Edits to an antibody Fv against a heavy-metal-associated domain

A methionine at the end of a helix sat in the middle of the site on this target, a heavy-metal-associated domain-containing protein from a Kiritimatiellia bacterium. All structures and binding effects here were model predictions, and experiments might show otherwise.

Target sequence: MMKFTPKTLIFMVSLIAASTGCYRNDTRTLVFDVPALRSQACSDSLQNAMKMIDGVQTVEADLAQGKLTVTFDGLKLGIKNVEYVILGAGFDVNGSPGVASAKAQLPPECR

Starting Fv: VH: EVQLVQSGAEVKKPGSSVKVSCKASGYNFAAVQYHWVRQAPGQGLEWIGYILPIIDNTKYAQKFQGRVTLTSDKSTSTAYMELSSLRSEDTAVYYCARYDPAFGSLYVWGQGTTVTVSS VL: DIQMTQSPSSLSASVGDRVTITCRASEHINNWLSWYQQKPGKVPKLLIYNADKLAEGVPSRFSGSGSGTDFTLTISSLQPEDVATYYCQHQDKGRITFGQGTRLEIK

Computed backbone of the complex, before any changes:
């Protein structure tokens, strides 16, 4: 008569804990200094630029401080890419001058 | 003042490819989005995709994914659209247009390029 | 993807009539909507942006209204040169979406 112990019937469960890496978690959130970002009209223009870029996830304006917070996919965009979008919309960012022709199209208070 | 001048009309056979150029005059080509829109005879406007040359950022409409490639040449201020595996239903006028964030809109349009796909 | 549905698909009206064209978004889009005019044989031209803002050089008989999902283009007194197809447009998430167009003719 064979007797089985509980140890003989226990399945060994391999701990695959760290194997669920997230290949899509290079999400970045950065704050950009945009001094002219002081009115809703300025924010509307800049949001129109940013929301049209593949890889940008969220855009948030602080009109009191002239700051833009951008959350983006770091696999698609670098920090300099986001800066170039802001410059291309005509805004100075982090001390760099915006594209002059785009700036001329902004509301006067955004220049 | 910015103008967009497109390449001339094309007649193509099914299964071939077409590459349309869009030359921007004026200033700072690279920092502006160039969108491509087509219009089949008697039909509405259909968005194809865009390119932003300074960061080589593109997005295509789902319908064209896998058949369209948008490129640019900063040295000649020219945007390109290449559409492959052409079919008769690709017969249309193809426009390039410049996106203006101040308007959230396509403000400057090229003159259009007629592409005809027939046997 | 957001769908933009225009109504009517076509209409005929007399010079001097008030004309109304509507555009309905499949979800809330705030005021992120533009209107274009395309005259026969011409490229599209921007008329209205941000739902109710008149583009430069556009006659004051054109106006836009609405927010959220329902938008209207109005021509207060139709003129012969207003014969065109009118398109609404939304932009978001790297995409541009056009309505199917409304063809306007003079009786």
């Amino acid at each position: 008569m064979m007797k089985f112990t509980p140890k003989t019937l226990i399945f060994m469960v391999s701990l695959i804990a760290a194997s669920t890496g997230c290949y899509r978690n290079d999400t970045r959130t950065l704050v950009f200094d945009v001094p002219a970002l002081r009115s809703q009209a300025c924010s509307d223009s800049l949001q129109n630029a940013m929301k049209m870029i593949d890889g940008v996830q969220t855009v948030e304006a602080d009109l009191a401080q002239g700051k833009l917070t951008v959350t983006f996919d770091g696999l698609k965009l670098g920090i300099k890419n986001v800066e170039y979008v802001i410059l291309g919309a005509g805004f100075d960012v982090n001390g760099s001058p915006g594209v002059a022709s785009a700036k001329a199209q902004l509301p006067p208070e955004c220049r | 003042e910015v103008q967009l001048v497109q390449s001339g009309a094309e007649v193509k056979k099914p299964g071939s490819s077409v590459k349309v150029s869009c030359k921007a005059s004026g200033y700072n080509f690279a920092a502006v989005q160039y969108h491509w829109v087509r219009q089949a005879p008697g039909q509405g406007l259909e968005w194809i995709g865009y390119i932003l040359p300074i960061i080589d950022n593109t997005k295509y409409a789902q319908k064209f994914q896998g058949r369209v490639t948008l490129t640019s040449d900063k040295s000649t201020s020219t945007a390109y659209m290449e559409l492959s595996s052409l079919r008769s239903e690709d017969t249309a006028v193809y426009y390039c247009a410049r996106y203006d964030p101040a308007f959230g809109s396509l403000y400057v349009w090229g003159q259009g390029t007629t592409v005809t796909v027939s046997s | 993807d957001i769908q933009m549905t225009q109504s009517p698909s076509s209409l005929s009206a007399s010079v001097g009539d008030r004309v109304t064209i509507t555009c309905r978004a499949s979800e809330h889009i705030n005021n992120w909507l533009s209107w274009y005019q395309q005259k026969p044989g011409k490229v599209p031209k921007l008329l209205i942006y941000n739902a109710d803002k008149l583009a430069e050089g556009v006659p004051s008989r054109f106006s836009g209204s609405g927010s959220g999902t329902d938008f209207t283009l109005t021509i207060s007194s139709l003129q012969p040169e207003d014969v065109a197809t009118y398109y609404c447009q939304h932009q978001d998430k790297g995409r541009i979406t056009f309505g199917q167009g409304t063809r306007l003719e003079i009786k």

Numbering is sequential along each chain. Binder residues are marked heavy or light, and unmarked residues are the target's.

That methionine, M52, and its neighbours N48, K51 and D54 met loops from both chains. Heavy CDR2 also covered N81 and Y84, while heavy CDR1 reached V99 and S101. Each mutant was made from the template, the best design so far, which changed only when a mutant improved on it.

The first mutant combined light Q91->D and light I96->W in CDR3. The glutamine had hydrogen-bonded to N48 and K51 and lain against K51 and M52, while the isoleucine grazed M52. Computationally, this binder bound far less favorably than the template. No reliable pose emerged, so contacts could not explain the loss, though a charge and a bulky ring may have fitted poorly beside M52.

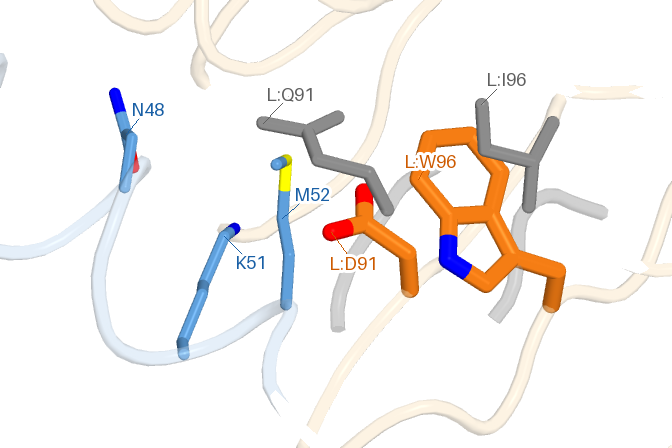
Light Q91->D and light I96->W near N48, K51 and M52, with old side chains gray, new ones orange and target residues blue. Throughout, dashed lines are the polar contacts of just the one model drawn; the text follows the consensus of the predictions, so the two can differ.

Next came heavy Y99->K and light D92->S, in the two CDR3 loops. The tyrosine had bonded to the N48 backbone and rested on N48 and M52; the aspartate only brushed K51 and M52. Owing to these edits, the modelled complex weakened greatly. Lysine kept the hydrogen bond without the packing, serine made no lasting contact, and heavy P101 no longer pressed on N48 and A49. Losing the ring was a plausible cause, though not isolated.

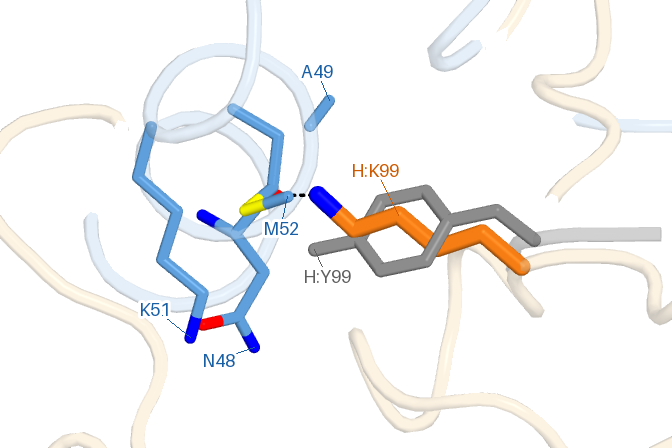
Heavy Y99->K with N48, A49, K51 and M52.

Heavy N28->T and heavy A31->R changed CDR1, where asparagine had leaned on V99 and alanine skimmed G88 and V99. The predicted outcome was no real change in binding. Both new residues lay against V99, and heavy D100 reached Q105, suggesting that extra contact at this edge was worth little.

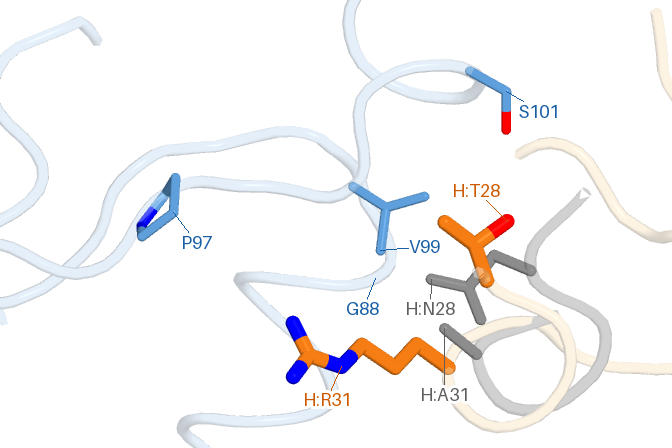
Heavy N28->T and heavy A31->R beside G88, V99 and S101.

Light I96->M replaced the isoleucine that just reached M52. Carrying it, the modelled complex appeared as stable as the template. Methionine settled against M52, but N48 lost its packing with heavy P101 and its hydrogen bond to light Q91, so the changes may have cancelled.

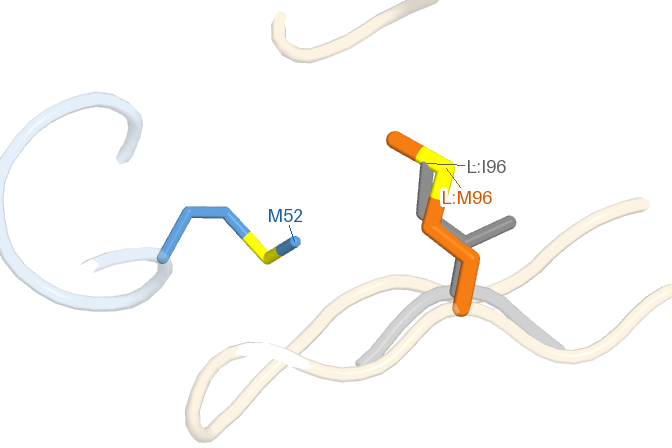
Light I96->M beside M52.

Heavy I54->V shortened a CDR2 residue resting on Y84, and heavy Y99->N replaced the ring on N48 and M52. This mutant's predicted affinity decreased sharply. Valine still met Y84 and asparagine met M52, but heavy positions 99 and 101 lost their hydrogen bonds to N48, as did heavy Y50 to M52 and heavy N57 to D54. Smaller side chains may have unsettled the surrounding network.

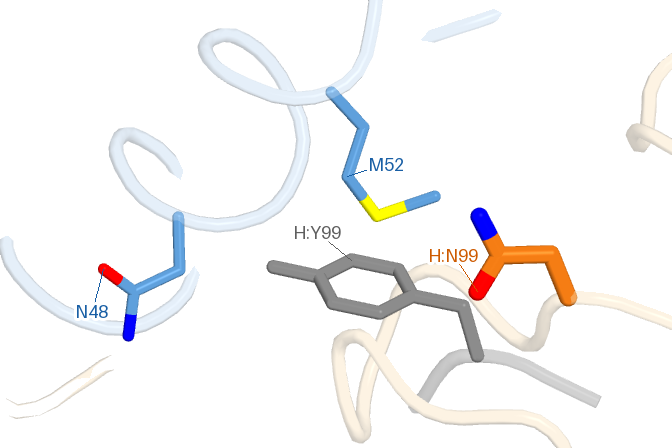
Heavy Y99->N with N48 and M52.

The binder was next altered by heavy R98->S, at an arginine in faint contact with S101, and heavy Y99->H, at the tyrosine spanning N48 and M52. Its computed grip loosened greatly. Serine made no stable contact, and histidine touched M52 alone, suggesting that a smaller ring could not bridge to N48.

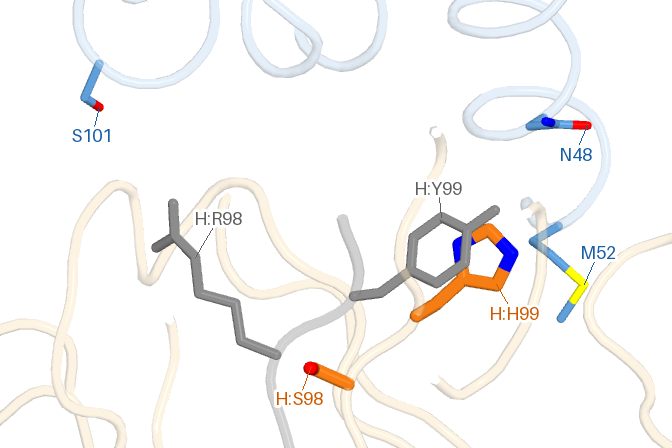
Heavy R98->S and heavy Y99->H with N48, M52 and S101.

Light K93->T changed a CDR3 residue joined to K51 backbone to backbone. Computationally, the mutant bound less favorably than the template. That bond survived, and only the contact of heavy N28 with V99 disappeared, so the contacts did not readily explain the result.

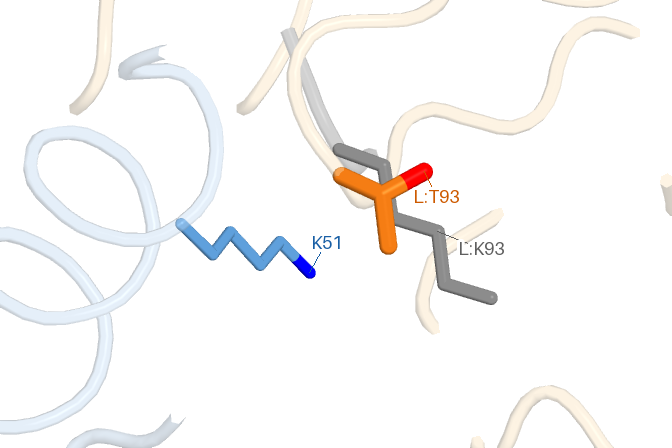
Light K93->T beside K51.

Heavy P101->Y replaced a CDR3 proline that sat on N48 and A49 and bonded to N48 through its backbone. With this edit, the complex was predicted to hold much as before. Tyrosine kept the bond and covered A49 and A89, while light Q91 lost its bond to N48 and its packing on K51. The new surface perhaps offset those losses.

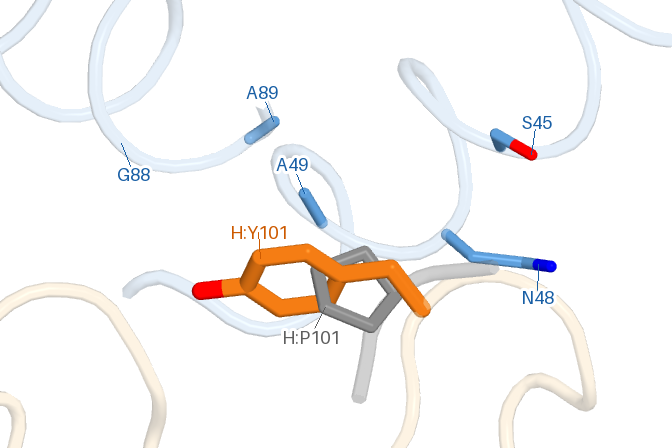
Heavy P101->Y among N48, A49, G88 and A89.

Heavy I54->L and heavy Y99->R changed the isoleucine on Y84 and the tyrosine on N48 and M52. The predicted outcome was a loss of binding. Leucine retained Y84, and arginine both bonded to the N48 backbone and reached M52. It did not lie against N48, however, and heavy P101 lost its hold there, so a flexible chain seemed an incomplete substitute for the ring.

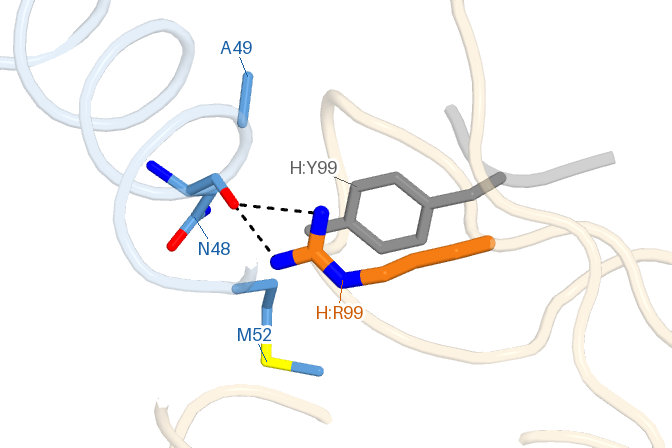
Heavy Y99->R with N48, A49 and M52.

Heavy Y99->W changed only the tyrosine contacting N48 and M52. Carrying tryptophan, the modelled complex appeared less stable than the template. The larger ring kept M52 but neither bonded to N48 nor rested on it, and heavy Y50 lost its bond to M52. Aromatic bulk was apparently insufficient without tyrosine's shape and hydroxyl.

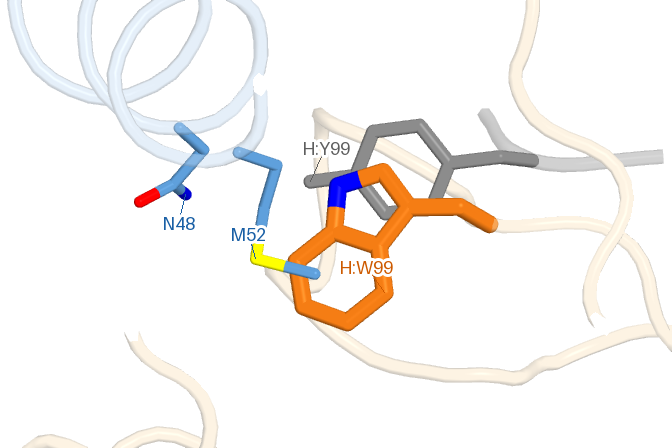
Heavy Y99->W beside N48 and M52.

Heavy A31->D and heavy Q33->E put acids into CDR1, where alanine had skimmed G88 and V99 and glutamine had bonded to the M52 backbone. The mutant's predicted affinity decreased steeply. It had no dependable pose, leaving the cause uncertain. Charged glutamate cannot donate a hydrogen bond to a backbone carbonyl as glutamine can, which may have contributed.

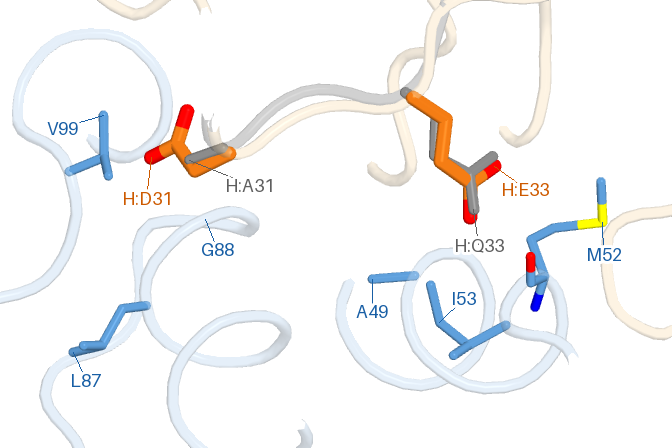
Heavy A31->D and heavy Q33->E laid onto the template's pose, near M52, I53, G88 and V99.

Light G94->A added a methyl group to a CDR3 residue whose backbone bonded to that of K51. The binder's predicted grip was thereby tightened, and this mutant became the template. Alanine preserved the bond and gained contact with D54, probably filling a small space without displacing the loop.

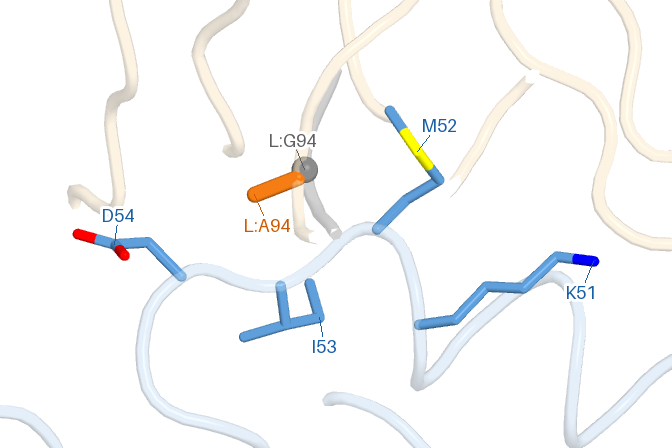
Light G94->A with K51, M52, I53 and D54.

Heavy Y27->L and light R95->L replaced a CDR1 tyrosine lying on S101 and a CDR3 arginine grazing M52. Computationally, this binder bound comparably to the new template. The leucines reproduced both contacts, and light A94 also met I53, so neither original side chain seemed essential.

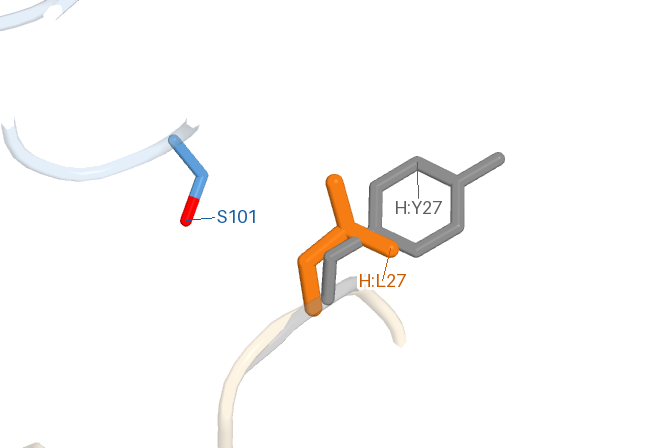
Heavy Y27->L beside S101.

Light A94->D replaced the alanine bonded to K51 and touching D54. Owing to this edit, the modelled complex weakened severely. Aspartate kept the backbone bond and met M52, but sat close to the likewise negative D54, and light K93 lost its bond to K51. Charge repulsion was the likely reason.

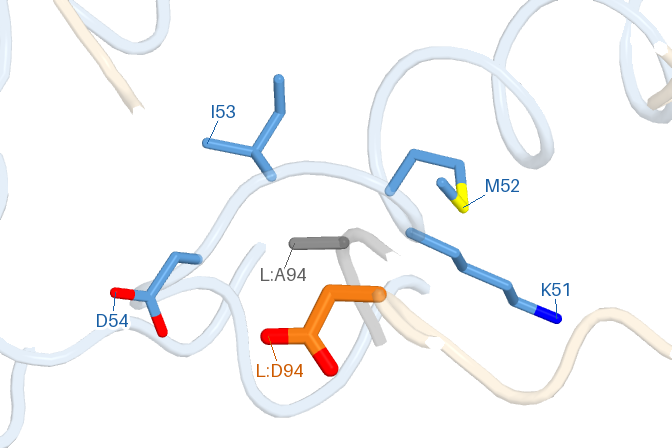
Light A94->D among K51, M52, I53 and D54.

Heavy I55->S and light D92->Q changed a CDR2 isoleucine covering N81 and Y84 and the aspartate brushing K51 and M52. The computed outcome was a large loss of binding, despite new contacts elsewhere. Glutamine remained marginal, while serine left Y84 and scarcely reached N81, and heavy N57 lost its bond to D54. Lost hydrophobic packing was a plausible cause, though the edits were not separated.

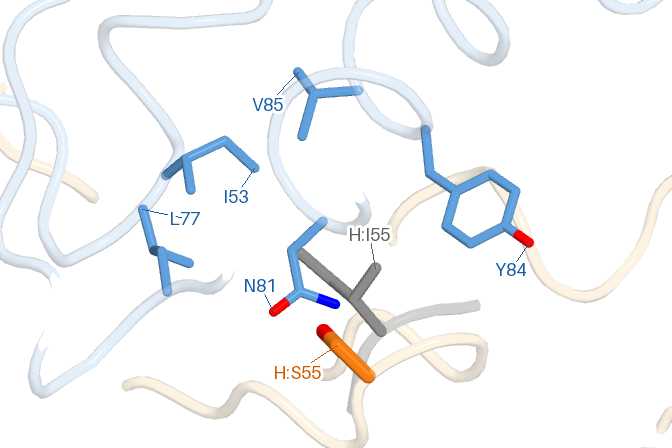
Heavy I55->S near I53, L77, N81 and Y84.

Heavy Y50->P and heavy N57->L replaced CDR2 side chains that both bonded to the D54 backbone, the tyrosine also to that of M52. Carrying them, the modelled complex appeared less stable than the template. Proline made no lasting contact, and leucine lay against I53. Nonpolar contact apparently did not repay the missing hydrogen bonds.

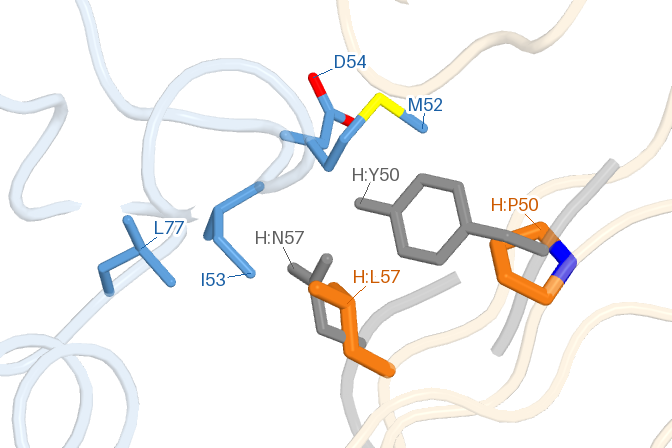
Heavy Y50->P and heavy N57->L with M52, I53, D54 and L77.

Heavy Y99->A removed the ring on N48 and M52, alongside light D92->I at the fringe of K51 and M52. This mutant's expected affinity decreased greatly. Alanine had no stable contact, isoleucine stayed peripheral, and heavy P101 let go of N48 and A49. New bonds to N48 from heavy A102 and light N50 seemingly could not compensate.

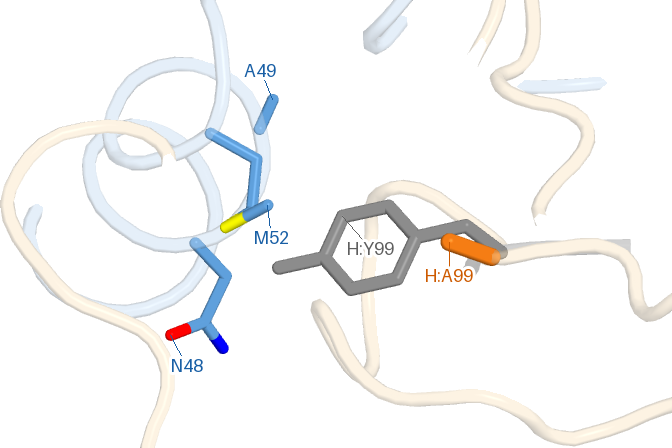
Heavy Y99->A near N48, A49 and M52.

The binder was altered by heavy T58->I in CDR2 and heavy A102->V in CDR3. Threonine had grazed D54, and alanine had lightly touched S45, N48 and Q105. The predicted grip tightened, and this mutant became the template. Isoleucine still only grazed D54, whereas valine rested on L106. That hydrophobic contact may have helped, but neither edit was tested alone.

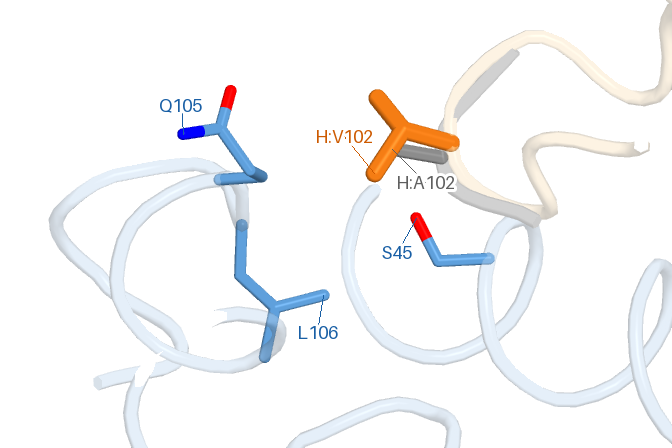
Heavy A102->V with S45, Q105 and L106.

The best design carried light G94->A, heavy T58->I and heavy A102->V. It was predicted to bind far better than the starting Fv, with a confidently modelled interface.

Final Fv: VH: EVQLVQSGAEVKKPGSSVKVSCKASGYNFAAVQYHWVRQAPGQGLEWIGYILPIIDNIKYAQKFQGRVTLTSDKSTSTAYMELSSLRSEDTAVYYCARYDPVFGSLYVWGQGTTVTVSS VL: DIQMTQSPSSLSASVGDRVTITCRASEHINNWLSWYQQKPGKVPKLLIYNADKLAEGVPSRFSGSGSGTDFTLTISSLQPEDVATYYCQHQDKARITFGQGTRLEIK

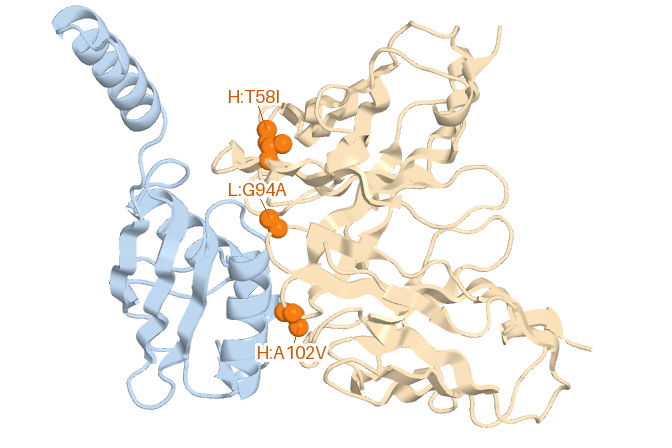
The whole final complex, with the target pale blue, the binder pale orange and side chains differing from the start as orange spheres.

Overall, the predictions favored a binder that enclosed M52 and hydrogen-bonded to the target backbone at N48, K51, M52 and D54. They favored tyrosine at heavy 99, where every mutant with a replacement fared worse and no substitute packed against N48. Heavy Q33, heavy Y50 and heavy N57 supplied polar partners for the backbone, heavy I54 and heavy I55 gave Y84 hydrophobic cover, and light Q91 lay on K51 and M52, although these were all edited only in pairs. The salt bridge from heavy K59 to D54 and the contact of light W32 with K51 persisted untested.

The predictions also preferred a small nonpolar alanine at light 94, lysine over threonine at light 93, and isoleucine at heavy 58 together with valine at heavy 102. They tolerated the substitutions tried at heavy 27, heavy 28, heavy 101 and light 95. They disfavored an acid beside D54 and, on the weaker evidence of paired edits, new acids near M52, a small polar residue at heavy 55, and trading backbone hydrogen bonds for nonpolar contact.